Q: The target is a ribonuclease R winged-helix domain-containing protein from a Candidatus Aenigmatarchaeota archaeon.

Target sequence: MKRGRPSLRNQLKPEILKILEESQVPLTINSICKKLSERLNRKISWNTIRKYLFELMEFEQVQVIKTIHSKEKNKNGLTLYTIKK

Starting minibinder: SEELGRALVRAVKKANTRDAIRIINRVNNAAGDDDELNDILESLAKALIKRTPASEIYDALSDMSDEEVSPDAKLYLIEQVADLQ

In silico complex, binder last:
């Protein structure tokens, strides 16, 4: 096992898509984690969500939006995710 | 294990900011779906952020190469700083 549960893997991708579809705004990974963990009543880690988002992006279902989050010229802005049309 | 997690938290608390980020990078890169490693990772991030100004963390991340801290680890820390600050 690649550290994830097979049945959880099959469940998580559709649920991530639902969260993104229902959202009025693009979301960070932390936001997706919080919403998904609440919905499933179990802790889902940042890295687990990151992995599935990458897979969904590979399959053209999700797109990334980067912002500039600079308080002191930090160029590592936030990365947000939303449904790809 | 609990022993590993506590040892790593102590190391992050003692290290300078860049070395603490290197520790976090190594744990993040190994974590995948591993629930224990992801719990440890969260503890490490909290320990760093609790005692380190956000600007210092952002500056360090901007200065460190992708070979020192992976893009994924940078993304992780930027999100945690934004959420906890």
């Amino acid at each position: 096992m690649k550290r994830g549960r097979p049945s959880l893997r099959n469940q998580l991708k559709p649920e991530i898509l639902k969260i993104l579809e229902e959202s009025q705004v693009p979301l960070t990974i932390n936001s997706i984690c919080k919403k998904l963990s609440e919905r499933l009543n179990r802790k889902i880690s940042w890295n687990t969500i990151r992995k599935y988002l990458f897979e969904l992006m590979e399959f053209e279902q999700v797109q990334v939006i980067k912002t500039i989050h600079s308080k002191e010229k930090n160029k590592n802005g936030l990365t947000l995710y939303t449904i790809k049309k | 294990s609990e022993e590993l997690g506590r040892a790593l938290v102590r190391a992050v608390k003692k290290a300078n900011t860049r070395d603490a980020i290197r520790i976090i990078n190594r744990v993040n890169n190994a974590a995948g779906d591993d629930d224990e490693l992801n719990d440890i990772l969260e503890s490490l991030a909290k320990a760093l952020i609790k005692r380190t100004p956000a600007s210092e963390i952002y500056d360090a991340l901007s200065d460190m190469s992708d070979e020192e801290v992976s893009p994924d680890a940078k993304l992780y820390l930027i999100e945690q700083v934004a959420d906890l600050q």

A: All structures and binding changes here are computational predictions, not experimental observations.

Q: Does predicted binding rise after Ser55Leu in the binder?

A: No, it stays flat. Ser55, in the binder's fourth helix, rests against the target's Glu72, while leucine finds no lasting contact. That touch seems to contribute little, and the starting sequence remains the working design.

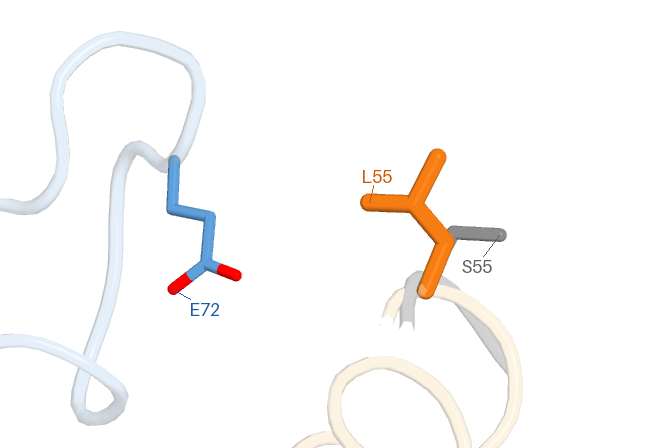
Ser55Leu near the target's Glu72, with the old side chain in gray, the new one in orange and the target in blue. These views use one predicted model apiece and draw its polar contacts as dashes; the discussion ignores those that don't recur across predictions.

Q: Does Gln80Trp weaken the modelled interaction?

A: Yes, it weakens it, so glutamine stays. Gln80, in the binder's fifth helix, hydrogen-bonds to the target's Asn30. Tryptophan only leans on that residue, and the binder's Asp83 stops packing against it. Asn30 probably suits a slim polar partner better than a bulky ring.

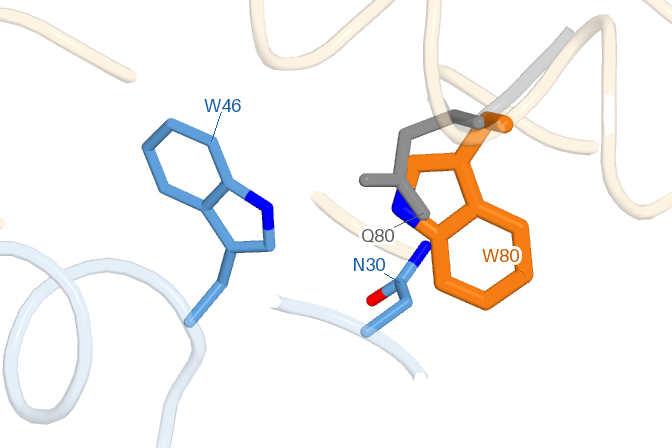
Gln80Trp with the target's Asn30 and Trp46.

Q: Relative to the working design, is Asn38Arg predicted to bind more tightly or more loosely?

A: Far more loosely, and it is dropped. Asn38, in the binder's third helix, fits against the target's Ser45 and hydrogen-bonds to it and to Asn47. With arginine, no reliable binding arrangement emerges. A long, charged side chain probably cannot reproduce the short amide's close fit.

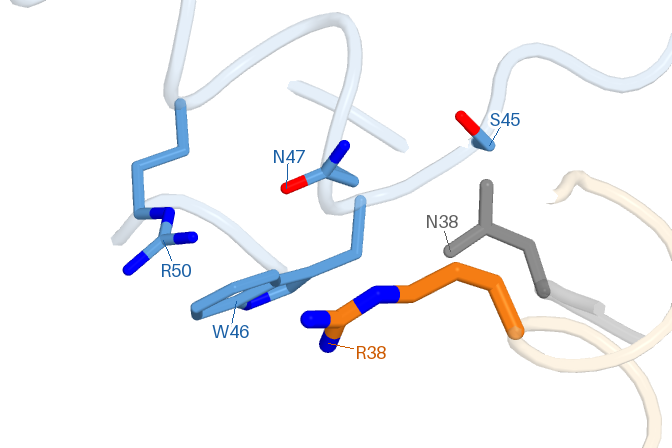
Asn38Arg with the target's Ser45, Trp46, Asn47 and Arg50.

Q: Does computed binding rise after Leu41Ile?

A: No, it stays level, and leucine is kept. Either side chain, on the binder's third helix, only grazes the target's Asn47, so moving the branch point appears to matter little.

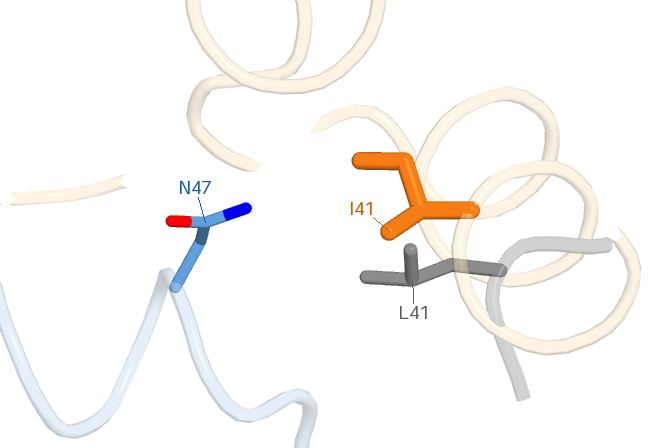
Leu41Ile beside the target's Asn47.

Q: Do Leu75Met and Glu79Ile together weaken the predicted interaction?

A: Yes, severely, and neither is kept. Both sit in the binder's fifth helix, where Leu75 lies against the target's Trp46. Glu79 packs against the target's Ile29 and Trp46, and hydrogen-bonds to Trp46 and the backbone of Ile29 and Asn30. The mutant has no trustworthy placement. Isoleucine's side chain cannot make those bonds, a plausible cause, though this design cannot separate the mutations.

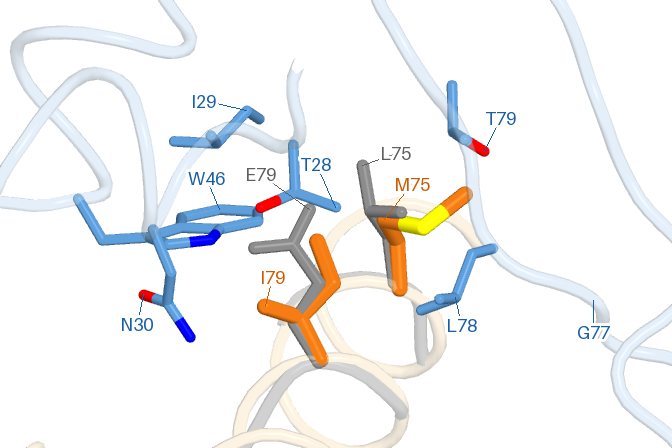
Glu79Ile and Leu75Met laid onto the earlier pose, near the target's Ile29, Asn30 and Trp46.

Q: Is the design with Glu79Gln and Gln80Leu expected to be tighter or looser?

A: Much looser, so both are discarded. The hydrogen bonds from these binder positions disappear, and the new side chains simply rest on the target's Trp46. The binder shifts, separating its Asn28 from the target's Asn47 and its Asp33 from Thr48 and Lys51. New contacts, including a salt bridge from Asp33 to the target's Arg9, apparently fail to compensate.

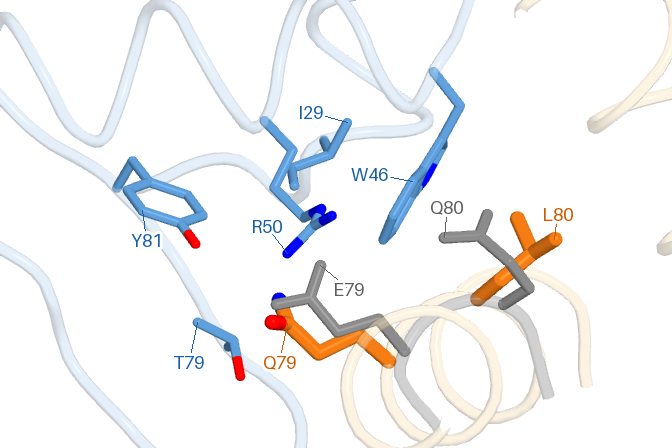
Glu79Gln and Gln80Leu, with the old binder laid onto the new pose, near the target's Ile29, Trp46 and Arg50.

Q: Does modelled binding rise after Ser55Val?

A: No, it is about the same, and serine stays. Like leucine, valine gives up the touch on the target's Glu72 and finds no stable replacement. A hydrophobic side chain seems to have little to gain here.

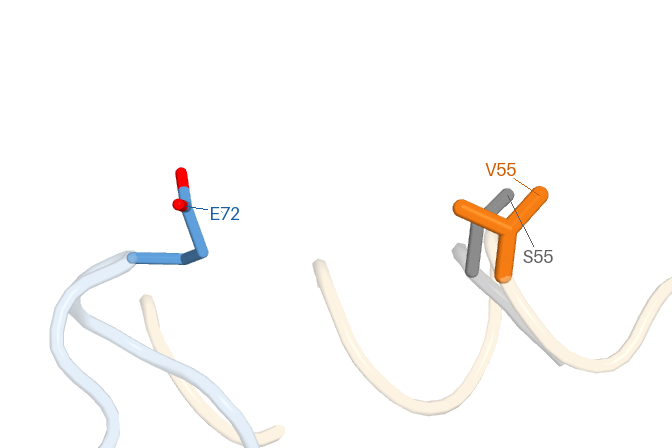
Ser55Val near the target's Glu72.

Q: Do Leu61His and Tyr76Arg weaken the predicted interaction?

A: Yes, greatly, and both are dropped. Binder position 61, in the fourth helix, only brushes the target's Asn76 either way. Arginine at binder position 76, in the fifth helix, still lies against the target's Trp46, as tyrosine does. But the binder moves, its Asn28 losing the target's Asn47 and its Asn38 losing Ser45. An aromatic ring may seat better on Trp46, although the histidine could also be responsible.

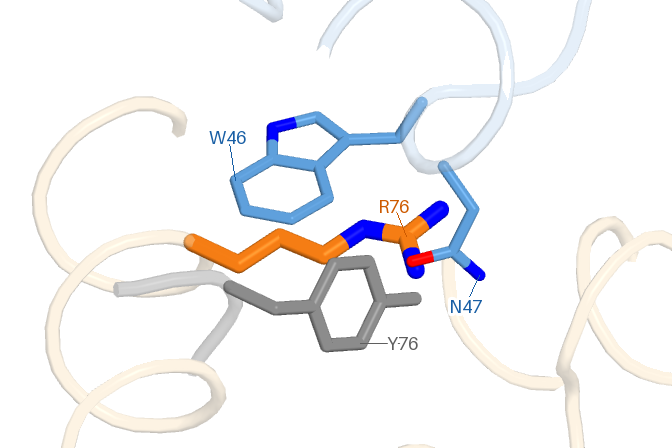
Tyr76Arg with the target's Trp46 and Asn47.

Q: Is Glu79Gln alone predicted to be tighter or looser than the working design?

A: Far looser, with no dependable bound structure, so glutamate stays. Glutamine is nearly the same size but replaces a charged oxygen with a hydrogen-bond donor. The target's Ile29 and Asn30 backbone and its Trp46 ring offer NH groups, which probably call for a carboxylate. This would also fit both earlier paired designs that remove Glu79.

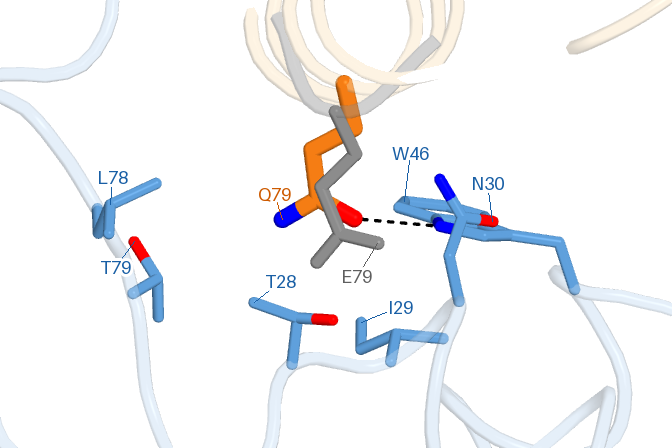
Glu79Gln with the target's Thr28, Ile29, Asn30 and Trp46.

Q: Does predicted binding rise after Ser55Lys?

A: No, it holds steady, and the mutation is left out. Lysine could in principle pair with the target's Glu72, but it forms no persistent contact. Elsewhere, the binder's Asp33 gains a salt bridge to the target's Arg9 without evident benefit.

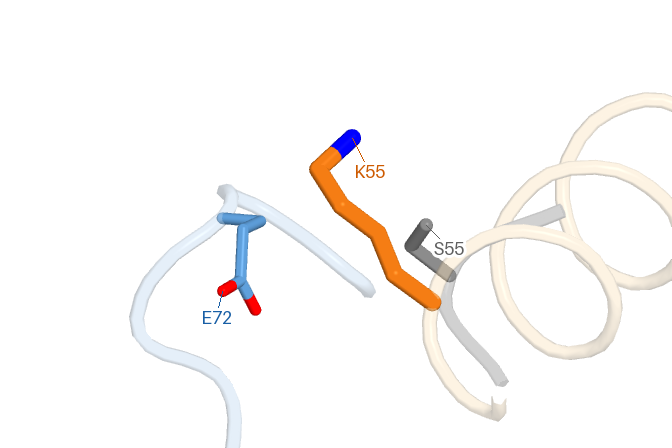
Ser55Lys near the target's Glu72.

Q: Do Gly32His and Ile78Thr weaken the computed interaction?

A: No, it is essentially unaffected, and neither is adopted. Gly32, in a binder loop, skims the target's Asn47, and histidine reaches Ser45 and Thr48 as well, but just as lightly. In the fifth helix, threonine preserves isoleucine's packing on the target's Asn76. Little seems to be gained or lost at either site.

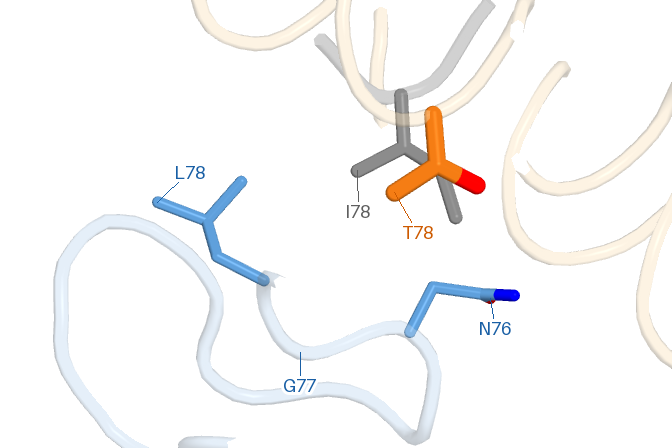
Ile78Thr with the target's Asn76, Gly77 and Leu78.

Q: Is Asp34Tyr expected to be tighter or looser?

A: Neither; predicted affinity roughly matches the working design, which keeps aspartate. Asp34, in the same binder loop, has no regular partner. Tyrosine lies along the target's Met1, Lys2 and Arg3 and hydrogen-bonds to Arg3, while the binder's Asp33 loses its bond to the target's Thr48. The changes may cancel, or the chain end may be too mobile to offer much grip.

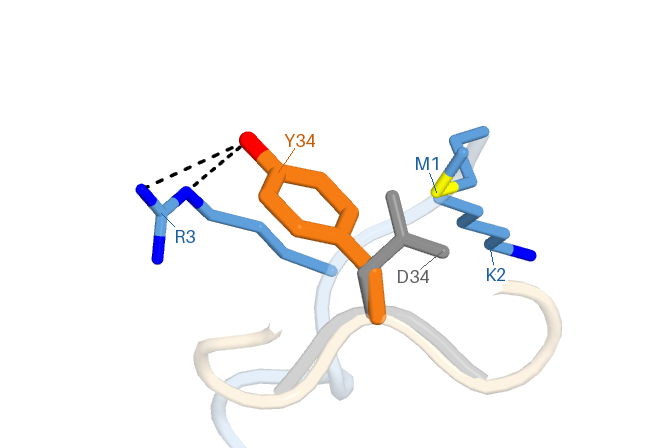
Asp34Tyr with the target's Met1, Lys2 and Arg3.

Q: Does modelled binding rise after Asp33Ser and Leu41Ala?

A: No, it falls, and both are dropped. The binder's Asp33 hydrogen-bonds to the target's Thr48 and forms a salt bridge with Lys51, whereas the shorter, neutral serine hardly reaches them. Alanine loses Leu41's faint touch on the target's Asn47. The missing carboxylate is the likelier cause, but neither mutation is tested alone.

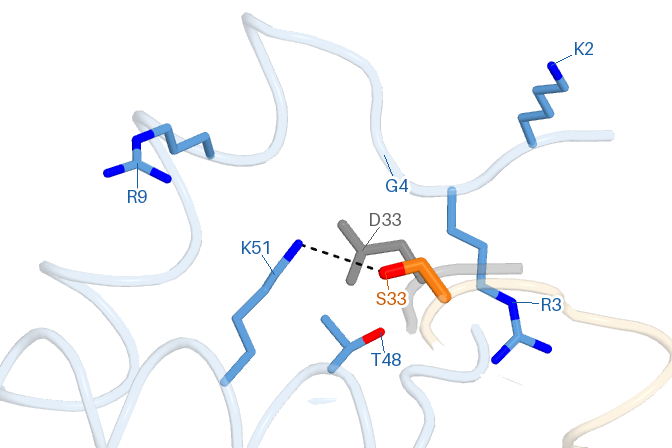
Asp33Ser with the target's Arg9, Thr48 and Lys51.

Q: Do Leu75Glu and Ala82Tyr weaken the predicted interaction?

A: No, it tightens, and this becomes the working design. Glu75 retains leucine's packing on the target's Trp46 and adds packing on Thr79, a salt bridge to Arg50 and a hydrogen bond to Tyr81. Farther along the fifth helix, Tyr82 settles against the target's Leu78, which alanine scarcely reaches. The binder's Glu79 also gains contact with the target's Thr28. Polar pairing and fuller hydrophobic packing could each help, so the credit belongs to the pair.

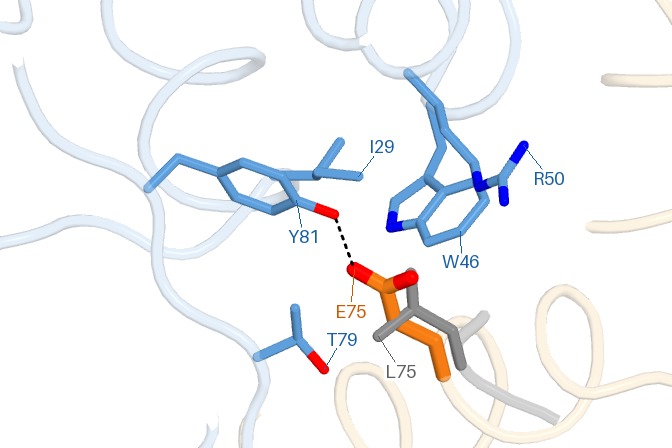
Leu75Glu with the target's Trp46, Arg50, Thr79 and Tyr81.

Q: Relative to this working design, is Tyr58Phe predicted to be tighter or looser?

A: Neither, and tyrosine stays. Tyr58, in the binder's fourth helix, rests on the target's Lys75 and makes a backbone hydrogen bond with the target's Asn76. Phenylalanine keeps that bond and packs against Asn76 instead, suggesting that the hydroxyl is dispensable.

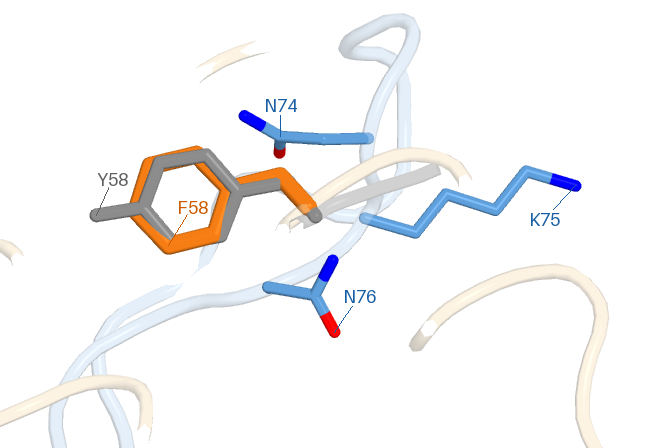
Tyr58Phe with the target's Asn74, Lys75 and Asn76.

Q: Does computed binding rise after Glu42Asp and Glu75Lys?

A: No, it stays flat, and neither is carried forward. In the binder's third helix, Asp42 preserves the salt bridge to the target's Lys43. The new lysine still lies on the target's Trp46 but loses glutamate's contacts with Arg50, Thr79 and Tyr81. The contacts do not explain why this costs so little, and it cautions against crediting the earlier gain to Glu75's polar bonds.

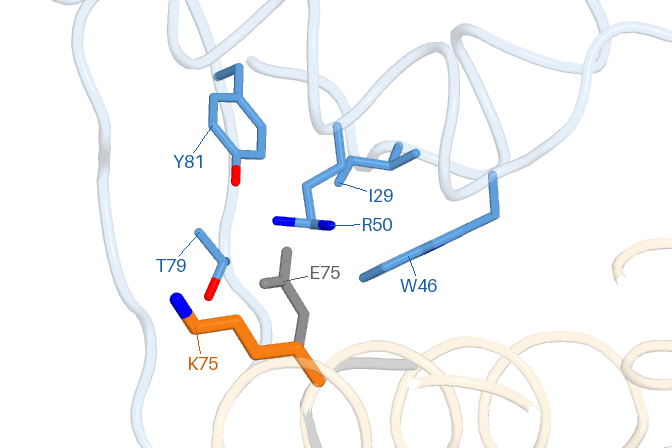
Glu75Lys with the target's Trp46, Arg50, Thr79 and Tyr81.

Q: Do Asn38Ser and Gln80His weaken the modelled interaction?

A: Yes, and both are discarded. Serine loses the hydrogen bonds to the target's Ser45 and Asn47, and histidine only brushes the target's Asn30. The binder's Glu42 also parts from the target's Lys43, though its Ile78 gains packing on the target's Leu78. Either mutation may be responsible, but polarity alone seems insufficient without the right reach and shape.

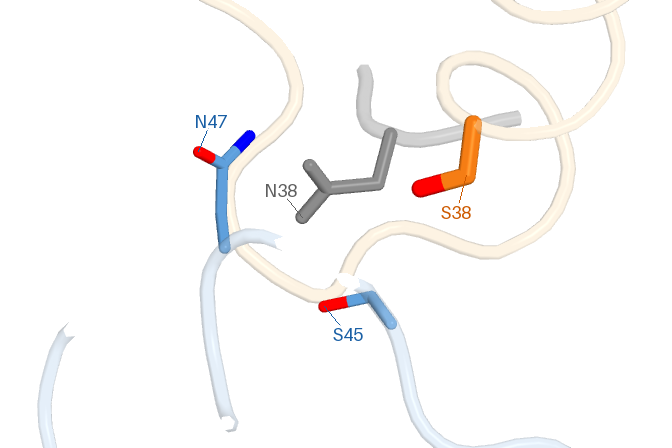
Asn38Ser with the target's Ser45 and Asn47.

Q: Is Asp72Ala expected to be tighter or looser than the working design?

A: Tighter, and it is kept. Asp72, in the binder's fifth helix, packs against the target's Arg50 and forms a salt bridge with it. Alanine retains only the packing, while the binder's Tyr58 gains packing on the target's Asn76. The contacts give no clear reason for the gain. With Glu75 already paired to Arg50, a neighboring acid may be redundant, and alanine generally favors a helix more than aspartate does.

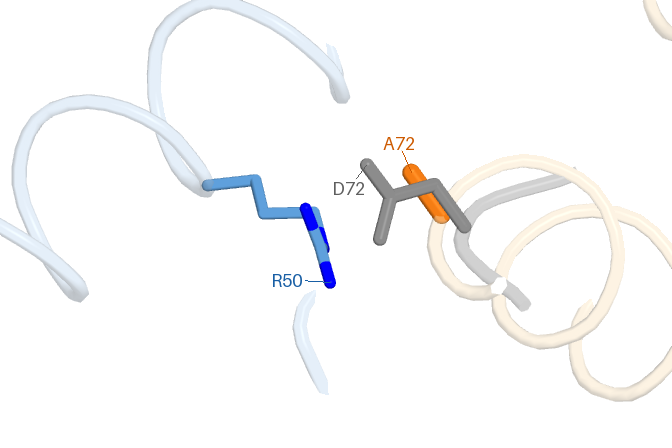
Asp72Ala beside the target's Arg50.

Q: Which design comes out best overall?

A: The one carrying Asp72Ala, Leu75Glu and Ala82Tyr, which is predicted to bind far better than the starting design, with a confidently modelled interface.

Final sequence: SEELGRALVRAVKKANTRDAIRIINRVNNAAGDDDELNDILESLAKALIKRTPASEIYDALSDMSDEEVSPAAKEYLIEQVYDLQ

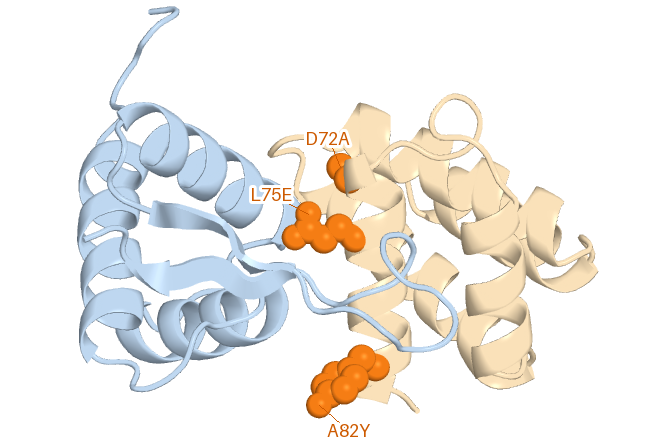
The final complex, with the target in pale blue, the binder in pale orange and side chains that differ from the start as orange spheres.

Q: What does this target want from a binder?

A: The predictions most clearly favor glutamate at binder position 79, accepting hydrogen bonds from the target's Trp46 and the backbone of Ile29 and Asn30. Around it, they favor Gln80 facing the target's Asn30 and side chains at 75 and 76 that lie against the target's Trp46, probably an aromatic one at 76. Glu75 with Tyr82, which covers the target's Leu78, is favored as a pair, and in that setting alanine at 72 is preferred to aspartate.

On the neighboring polar patch, the predictions favor the binder's Asn38 against the target's Ser45 and Asn47, and probably an acid at 33 for Thr48 and Lys51. Either acid appears acceptable at binder position 42, opposite the target's Lys43, and the mutations tried at 32, 34, 55, 58 and 78 make little difference.

The predictions argue against neutralizing the binder's Glu79, putting bulky residues at 38 or 80, and assuming that an extra contact or salt bridge must strengthen binding.